# Tuning an antibody against a HIRAN domain-containing protein

The target is a HIRAN domain-containing protein: MNSSCTAISPNASTMKTVTYEICDPSLFNQAASSINTKHQLHFSAALIKSDQSDYFTQHQTQPRMGSFVSLIYHNNHIKVVNETNTCLGYLPEKFLYLKDYLKLKIEFVGMITYQNNNDLMVDIMPL

The starting antibody Fv, with each chain numbered sequentially: VH: EVQLQQSGAEVVRSGASVKLSCTASGFDLATYLIHWVKQRPEKGLEWIGWILAGVDTYYVPKFQGKATMTADTSSNTAYLQLSSLTSEDTAVYYCNALVKISDITYDYWGQGTLVTVSA VL: DIVMTQSQKFMSTSVGDRVSITCKASQNVSYLLAWYQQKPGQSPKLMIYSASSRQTGVPDRFTGSGSGTDFTLTISNMQSEDLADYFCQQLASYPRTFGAGTKLELK

Here is the predicted structure of the unmutated complex.
């Protein structure tokens, strides 16, 4: 399991591609905690590592807009998968709070709302 | 035994507000989404949204400003407040939860609360 | 909003019949579709989730089928206790929406 920090967006434009690494998760988690006293369960996000996913490696393209996704917690990451459980990428680390809701067996569904060669955006909602 | 028990029928005047309750027993309300659903005979079932107590809410846009969902975890009770009532708000209102027990999802509904809006 | 259409508002049937209730979505909902039963004066009861998965305690004479936009609830060997309203609901997109319902009536 890769223990590297995941990239996050530090600005309000969460629909844009975000690429950087933060290696101190306590500092990152403090900032996320101080912003919200409640967690968003319905949101849009850009995926991390969508150009290195099992899907992209296998097909050499991103899945179509309108395709459905779901969430799996695995190895301190929130994995985004398609209907055949093929990995499409990961949610940014700021959404790691979702692990608690996945543990409570709250299921999430989503849809791809934007794609190009290297990027995917998803809209995520609880069932 | 899992149960969602709703408050009794209400007759209220147009322009007033009403607050409906939904008390959970047999599970911790704070760990599940509590949905609210409106039912009128000619309009069928309409989903209002959900609340996860102390965490987040979602409202269908047509119900924003009309409906306010809150919860009191100490009494294990969810609330639906309807404001600025009109005849369009006359309906049965249900609370609903999908409760997971031993990896099986169970669908529980309250018995419904009739709200009647009078002129 | 995704419109869920149940083209038959009423269906006349007899005990022992095979009944098929249809539901059409205005756009793809994959298998994210549920069927509910509602009897007069009662709250809805979940019968089928994920298009074809039977909820615990639901008799196996109830079968859900379909995916995408076209869905069917089939009741084989219809029983008198099956006389009710039946609604489909899509869970693929917010707002979640219900069909207008199909009422089974005894012929």
């Amino acid at each position: 399991m890769n223990s590297s920090c995941t990239a996050i967006s530090p600005n309000a434009s969460t629909m844009k591609t975000v690429t950087y690494e933060i290696c101190d998760p306590s500092l990152f988690n403090q900032a996320a905690s101080s912003i919200n006293t409640k967690h968003q369960l319905h949101f849009s996000a850009a995926l991390i590592k969508s150009d290195q996913s099992d899907y992209f490696t296998q097909h050499q393209t991103q899945p179509r807009m309108g395709s459905f996704v779901s969430l799996i917690y695995h190895n301190n990451h929130i994995k985004v998968v398609n209907e055949t459980n093929t990995c499409l990428g990961y949610l940014p680390e700021k959404f790691l709070y979702l692990k608690d809701y996945l543990k409570l067996k709250i299921e999430f569904v989503g849809m791809i709302t934007y794609q190009n060669n290297n990027d995917l955006m998803v809209d995520i909602m609880p069932l | 035994e899992v149960q969602l028990q709703q408050s009794g029928a209400e007759v209220v005047r147009s322009g007033a507000s009403v607050k409906l309750s939904c008390t959970a027993s047999g599970f911790d309300l704070a760990t599940y989404l509590i949905h609210w659903v409106k039912q009128r005979p000619e309009k069928g079932l309409e989903w209002i949204g959900w609340i996860l107590a102390g965490v987040d809410t979602y409202y269908v846009p047509k119900f924003q400003g009309k409906a306010t969902m809150t919860a009191d975890t100490s009494s294990n009770t969810a609330y639906l407040q309807l404001s600025s009532l009109t005849s369009e708000d006359t309906a049965v209102y249900y609370c609903n939860a999908l409760v997971k027990i031993s990896d099986i999802t169970y669908d529980y509904w309250g018995q419904g609360t009739l709200v009647t809006v009078s002129a | 909003d995704i419109v869920m259409t149940q083209s038959q508002k009423f269906m006349s049937t007899s005990v022992g019949d095979r009944v098929s209730i249809t539901c059409k979505a205005s756009q793809n909902v994959s298998y994210l579709l549920a069927w509910y039963q509602q009897k007069p004066g009662q709250s809805p009861k979940l019968m089928i989730y994920s298009a074809s998965s039977r909820q615990t305690g639901v008799p196996d004479r109830f079968t859900g089928s379909g995916s995408g936009t076209d869905f069917t609830l089939t009741i084989s060997n219809m029983q008198s206790e099956d006389l009710a309203d039946y609604f489909c609901q899509q869970l693929a997109s917010y707002p979640r929406t219900f069909g207008a319902g199909t009422k089974l009536e005894l012929k």

All structures and binding effects here are computed, and only experiments could confirm them.

## 1. Two tyrosines and a serine

What happens with heavy-chain Y58K plus light-chain S30N and Y94L? The mutant ranks far lower than the start, which remains the running best.

Originally, heavy-chain Tyr58 and light-chain Tyr94 both lie against target His42, and Tyr94 also meets target Met125 and hydrogen-bonds to the Pro126 backbone. Light-chain Ser30 touches target Phe68 and hydrogen-bonds to Glu83. The mutant cannot be placed reliably, so the fate of these contacts is unknown.

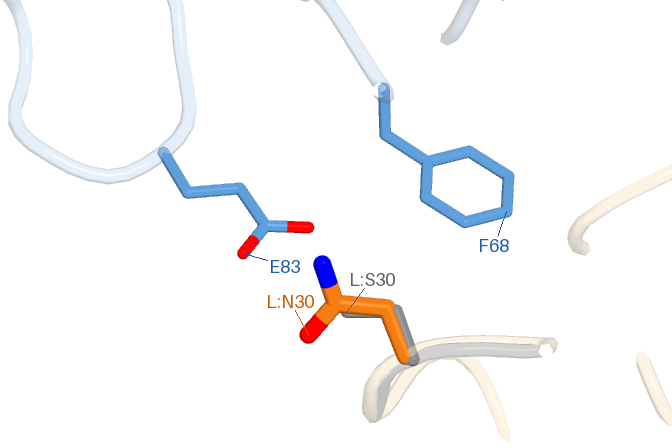
Light-chain S30N is overlaid on the earlier pose near target Phe68 and Glu83, with the old side chain gray, the new one orange and the target blue. Here and below, any dashes link polar atoms that lie close in one sampled model; the text counts only contacts that most of the models share.

## 2. Polar side chains in the light chain

How do light-chain N28S and Y94N fare? They are predicted to be strongly deleterious and are dropped.

No trustworthy pose emerges. Light-chain Asn28 only grazes target Phe68, so the likelier cost lies at Tyr94, where a short asparagine could hardly span target His42, Met125 and Pro126.

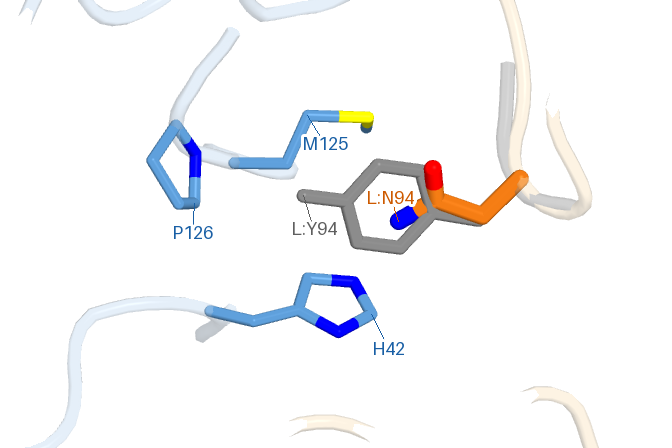
Light-chain Y94N is overlaid on the earlier pose beside target His42, Met125 and Pro126.

## 3. Trimming two side chains

What about heavy-chain V55A with light-chain Y94F? This mutant also ranks far below the start.

Phenylalanine keeps the ring of light-chain Tyr94 but lacks its hydrogen-bonding hydroxyl. Alanine removes the branches with which heavy-chain Val55 meets target His39 and Tyr101. With the pose uncertain, either loss could be responsible.

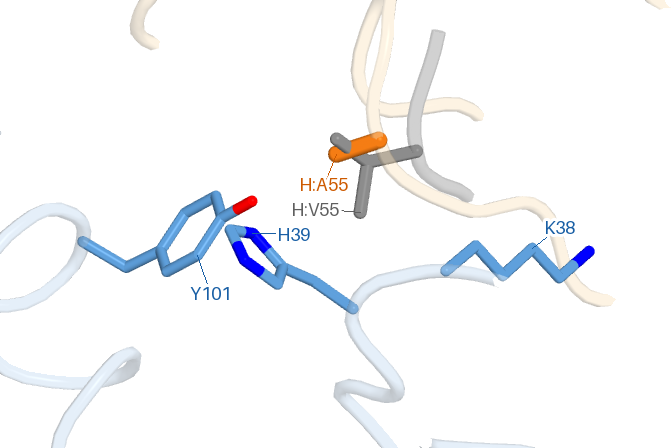
Heavy-chain V55A appears with target Lys38, His39 and Tyr101.

## 4. A leucine and an aspartate

Where do heavy-chain Y58L and light-chain S30D rank? They fall far lower, leaving the start in place.

Aspartate at light-chain position 30 may repel target Glu83, the serine's hydrogen-bond partner, while leucine removes an aromatic neighbor of target His42. There is no dependable pose to check either idea.

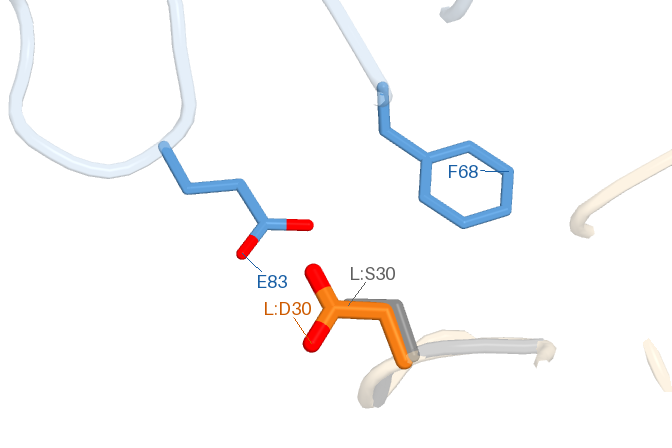
Light-chain S30D is overlaid on the earlier pose near target Phe68 and Glu83.

## 5. Larger residues in CDR-H1 and CDR-H3

What do heavy-chain T31L and L98Y do? The pair is predicted to be beneficial and gives a new running best.

Heavy-chain Thr31 only brushes target Leu104 and Ile106, whereas Leu31, in a shifted pose, rests against target Ala32 and Ile35. Heavy-chain position 98 has no stable target contact before or after. Nonpolar packing by the leucine is a plausible explanation, although neither replacement is tested alone.

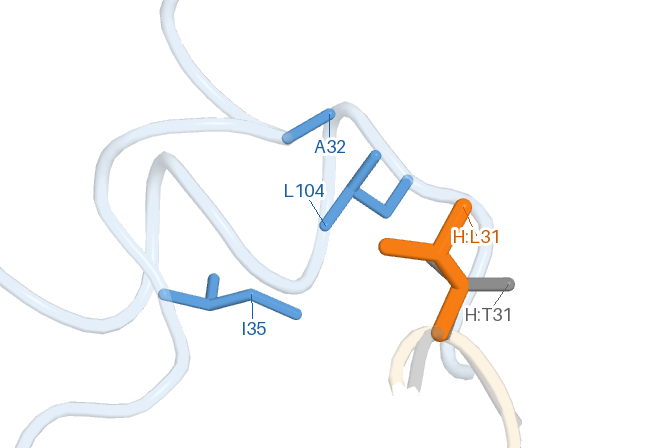
Heavy-chain T31L appears with target Ala32, Ile35 and Leu104, the old binder overlaid on the new pose.

## 6. An arginine and two conservative replacements

How does heavy-chain L52R perform with light-chain L32I and Y49F? The mutant ranks far lower and is set aside.

In the running best, heavy-chain Leu52 contacts target Tyr101, light-chain Leu32 contacts target Met15 and Phe68, and light-chain Tyr49 contacts target Thr14. Burying arginine's charge could be costly, but the mutant's placement is too uncertain to tell.

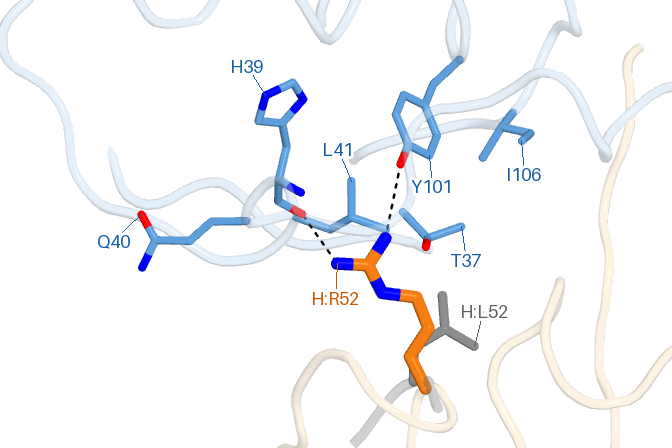
Heavy-chain L52R is shown among target His39, Leu41, Tyr101 and Ile106.

## 7. Two phenylalanines and a glycine

What follows from heavy-chain L33F, L52F and D103G? The mutant ranks higher, and all three replacements are carried forward.

Heavy-chain Phe33 keeps the contact with target Pro126, Phe52 keeps target Tyr101, and both rings now reach target Leu41, suggesting a better-filled hydrophobic patch. Heavy-chain Asp103 forms a salt bridge with target Lys105 but sits near the like-charged Glu21. Glycine trades both for a backbone hydrogen bond to target Glu107.

As the pose moves, heavy-chain Gly54 gains a backbone hydrogen bond with target Lys38, and heavy-chain Tyr98 and Val99 reach target Leu127 and Ile106, respectively. Some packing is lost, including that of heavy-chain Leu31 against target Ile35.

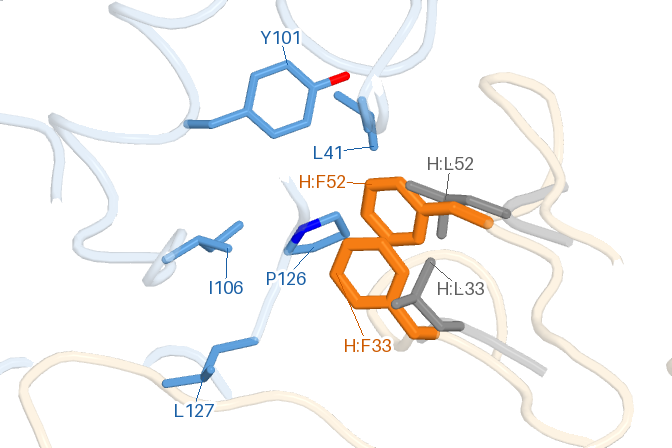
Heavy-chain L52F and L33F appear with target Leu41, Tyr101, Ile106, Pro126 and Leu127.

## 8. Two alanines and an arginine

What if heavy-chain V55A joins light-chain S30A and Y94R? The combination is predicted to be strongly deleterious and is discarded.

Heavy-chain Val55 nestles against target Asn36, His39 and Leu41 and pairs with the His39 backbone, while alanine touches only target Lys38. Light-chain Ala30 cannot keep the hydrogen bond to target Glu83. Light-chain Arg94 retains its packing partners but bonds to target His42 instead of the Pro126 backbone. Any of these changes may contribute.

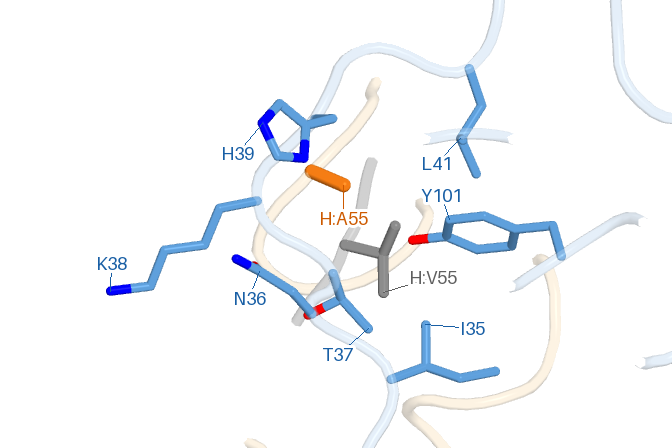
Heavy-chain V55A is shown near target Asn36, Lys38, His39 and Leu41.

## 9. An amide and an isomer

Do heavy-chain D56N and I104L make a difference? They rank far lower, so the running best stands.

Heavy-chain Asp56 lies against target Gln40 and Leu41 and hydrogen-bonds to the Leu41 backbone. Asparagine bonds to the target His39 backbone instead, and heavy-chain Phe52 loses target Leu41 as the pose shifts. Since heavy-chain Ile104 has only a marginal contact with target Glu107 to lose, D56N is the likelier cause, though it is not isolated.

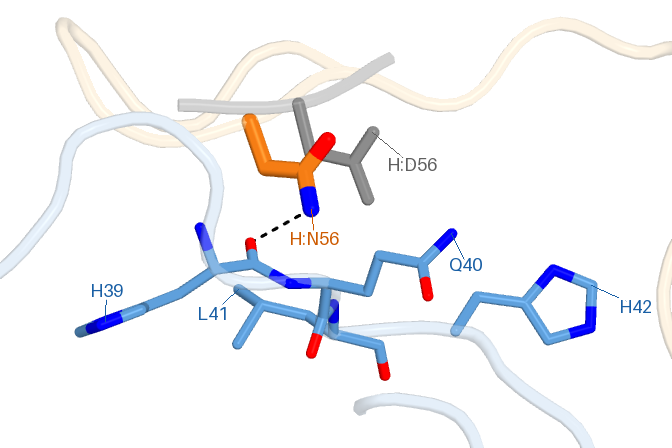
Heavy-chain D56N appears beside target His39, Gln40, Leu41 and His42.

## 10. Longer side chains in three loops

How does heavy-chain V99W fare with light-chain V29E and A92M? The predicted effect is deleterious, and none is kept.

Light-chain Met92 adds target Val109 to the existing Phe68 contact, and light-chain position 29 still just skims Phe68. However, heavy-chain Trp99 loses valine's contact with target Ile106, and neighboring Lys100 loses its backbone pairing with target Glu107. Tryptophan may be too bulky for this loop arrangement.

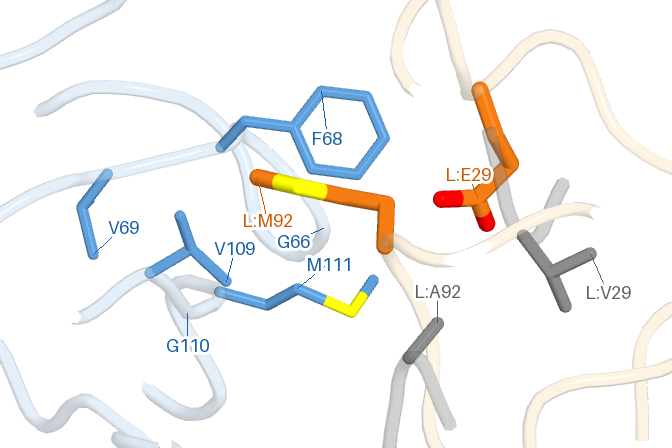
Light-chain A92M and V29E are shown with target Phe68, Val109 and Met111.

## 11. Two rings and a glutamate

What comes of heavy-chain D28H, L31F and I101E? The mutant ranks lower and is not retained.

Heavy-chain His28 gains target Phe28, and heavy-chain Phe31 adds target Pro10 and Ala31 to leucine's partners, Phe28 and Ala32. Meanwhile, heavy-chain Glu101 gives up isoleucine's packing against target Ile22 and Lys105. The gains in CDR-H1 apparently fail to offset losses in CDR-H3 and elsewhere.

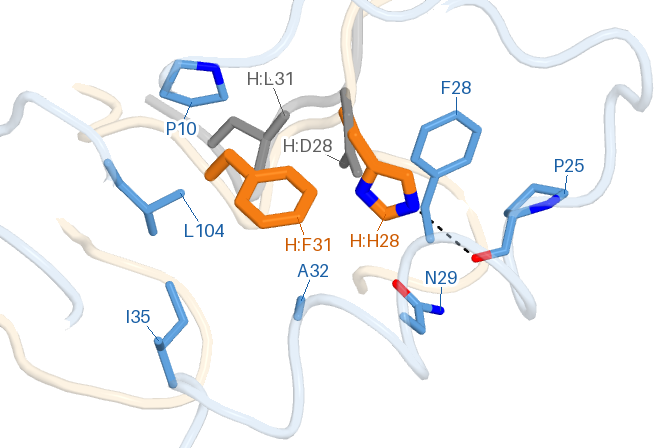
Heavy-chain L31F and D28H appear with target Pro10, Phe28, Asn29 and Ala32, the old binder overlaid on the new pose.

## 12. Three positions at the rim

What is the effect of heavy-chain A30K, Y32F and D107S? It is predicted to be beneficial, and this mutant becomes the running best.

The replaced residues' own contacts explain little. In the heavy chain, position 30 still grazes target Asn36, position 32 still lacks a steady partner, and Ser107 just begins to brush target Tyr20. The pose shifts, however, bringing heavy-chain Val2 and Tyr108 against Tyr20, with Val2 also pairing with its backbone. The benefit may therefore be indirect.

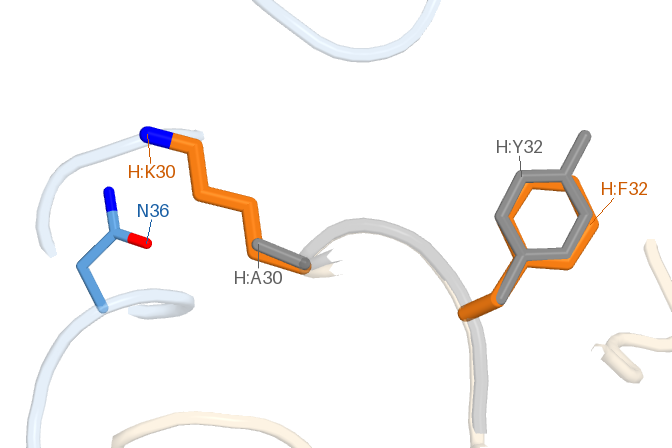
Heavy-chain A30K and Y32F appear with target Asn36, the old binder overlaid on the new pose.

## 13. Moving a glycine

Where do heavy-chain G103A and Y106G with light-chain V29I land? They rank below the running best and are dropped.

Heavy-chain Ala103 loses glycine's backbone hydrogen bond to target Glu107, perhaps because it restricts the loop's shape. Removing the heavy-chain Tyr106 ring ends its contact with target Cys23. Light-chain position 29 remains marginal.

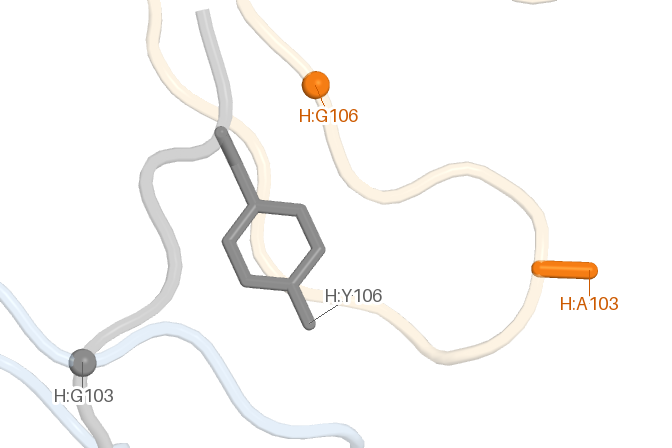
Heavy-chain Y106G and G103A are shown with the old binder overlaid on the new pose.

## 14. A phenylalanine and a proline

What about heavy-chain Y58F and S107P? This pair is predicted to be deleterious, leaving the running best unchanged.

Heavy-chain Phe58 still meets target His42, but heavy-chain Pro107 and Val2 are out of contact with target Tyr20. Proline's constrained backbone may disturb the pose, although a role for the missing hydroxyl cannot be excluded.

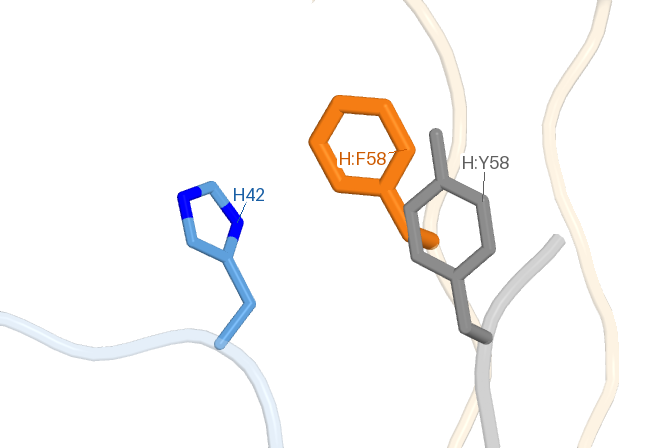
Heavy-chain Y58F is shown beside target His42.

## 15. Along CDR-H3

How do heavy-chain S102E, Y106I and Y108V compare? The mutant ranks lower and is set aside.

In the running best, heavy-chain Ser102 uses its backbone to hydrogen-bond with target Lys105 and Glu107, while heavy-chain Tyr106 and Tyr108 reach target Cys23 and Tyr20. None of the new residues holds a stable contact. Glutamate may be repelled by target Glu107, and the smaller side chains probably lack the rings' reach.

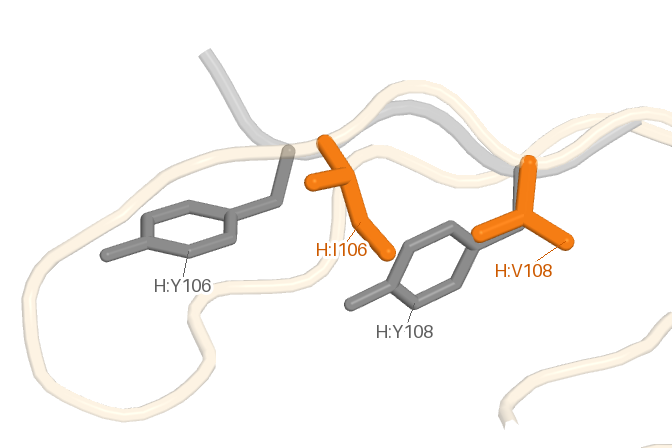
Heavy-chain Y106I and Y108V are shown with the old binder overlaid on the new pose.

## 16. Exchanging leucines and rings

What results from heavy-chain L31F and F33L with light-chain Y94L? They are predicted to be strongly deleterious and are not kept.

Heavy-chain Phe31 extends beyond target Phe28 to Pro10, Ala32 and Leu104, but heavy-chain Leu33 no longer reaches target Leu41. Light-chain Leu94 keeps target His42 and Met125 while losing the hydrogen bond to Pro126. Extra packing at the edge again seems unable to make up for losses elsewhere.

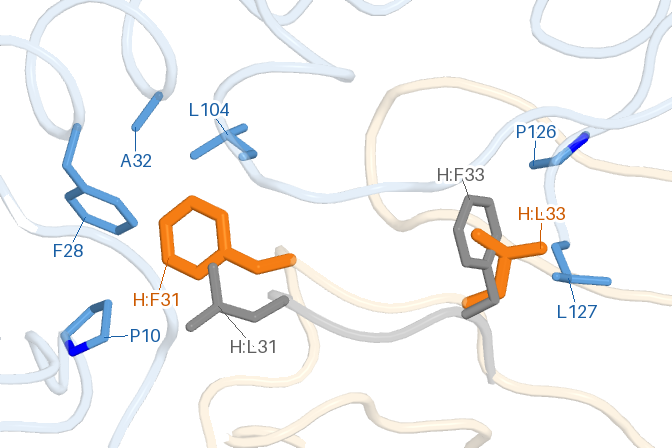
Heavy-chain L31F and F33L appear with target Pro10, Phe28, Ala32, Leu104 and Pro126, the old binder overlaid on the new pose.

## What the predictions favor

Mutant 12 is the overall best and ranks far higher than the start. It carries heavy-chain A30K, T31L, Y32F, L33F, L52F, L98Y, D103G and D107S, with the light chain unchanged.

Its sequence is: VH: EVQLQQSGAEVVRSGASVKLSCTASGFDLKLFFIHWVKQRPEKGLEWIGWIFAGVDTYYVPKFQGKATMTADTSSNTAYLQLSSLTSEDTAVYYCNAYVKISGITYSYWGQGTLVTVSA VL: DIVMTQSQKFMSTSVGDRVSITCKASQNVSYLLAWYQQKPGQSPKLMIYSASSRQTGVPDRFTGSGSGTDFTLTISNMQSEDLADYFCQQLASYPRTFGAGTKLELK

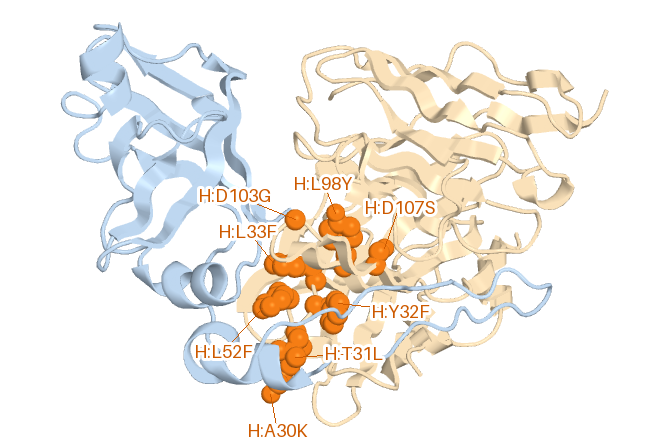
The final complex shows the target in pale blue and the binder in pale orange, with side chains that differ from the start as orange spheres.

Because replacements always come in groups, preferences at single positions are inferences. The predictions favor phenylalanines at heavy-chain positions 33 and 52 around target Leu41, with heavy-chain Val55 and Asp56 holding the target loop from Asn36 to Leu41. In the light chain, they favor Ser30 beside target Glu83 and Tyr94, which combines ring packing with a hydrogen bond to target Pro126. Every mutant lacking that tyrosine ranks far lower.

In the heavy chain, the preferred CDR-H3 has aliphatic Val99 and Ile101 against target Ile106, Lys100 forming a salt bridge with target Glu107, and small Ser102 and Gly103 supplying backbone hydrogen bonds. Its aromatic Tyr106 and Tyr108 reach target Cys23 and Tyr20.

The predictions argue against acidic residues at light-chain position 30 or heavy-chain positions 101 to 103, and against heavy-chain Arg52, Trp99 and Pro107. They also disfavor gaining side-chain packing at the expense of backbone hydrogen bonds, particularly those from heavy-chain Gly54 to target Lys38 and from heavy-chain Val2 to target Tyr20.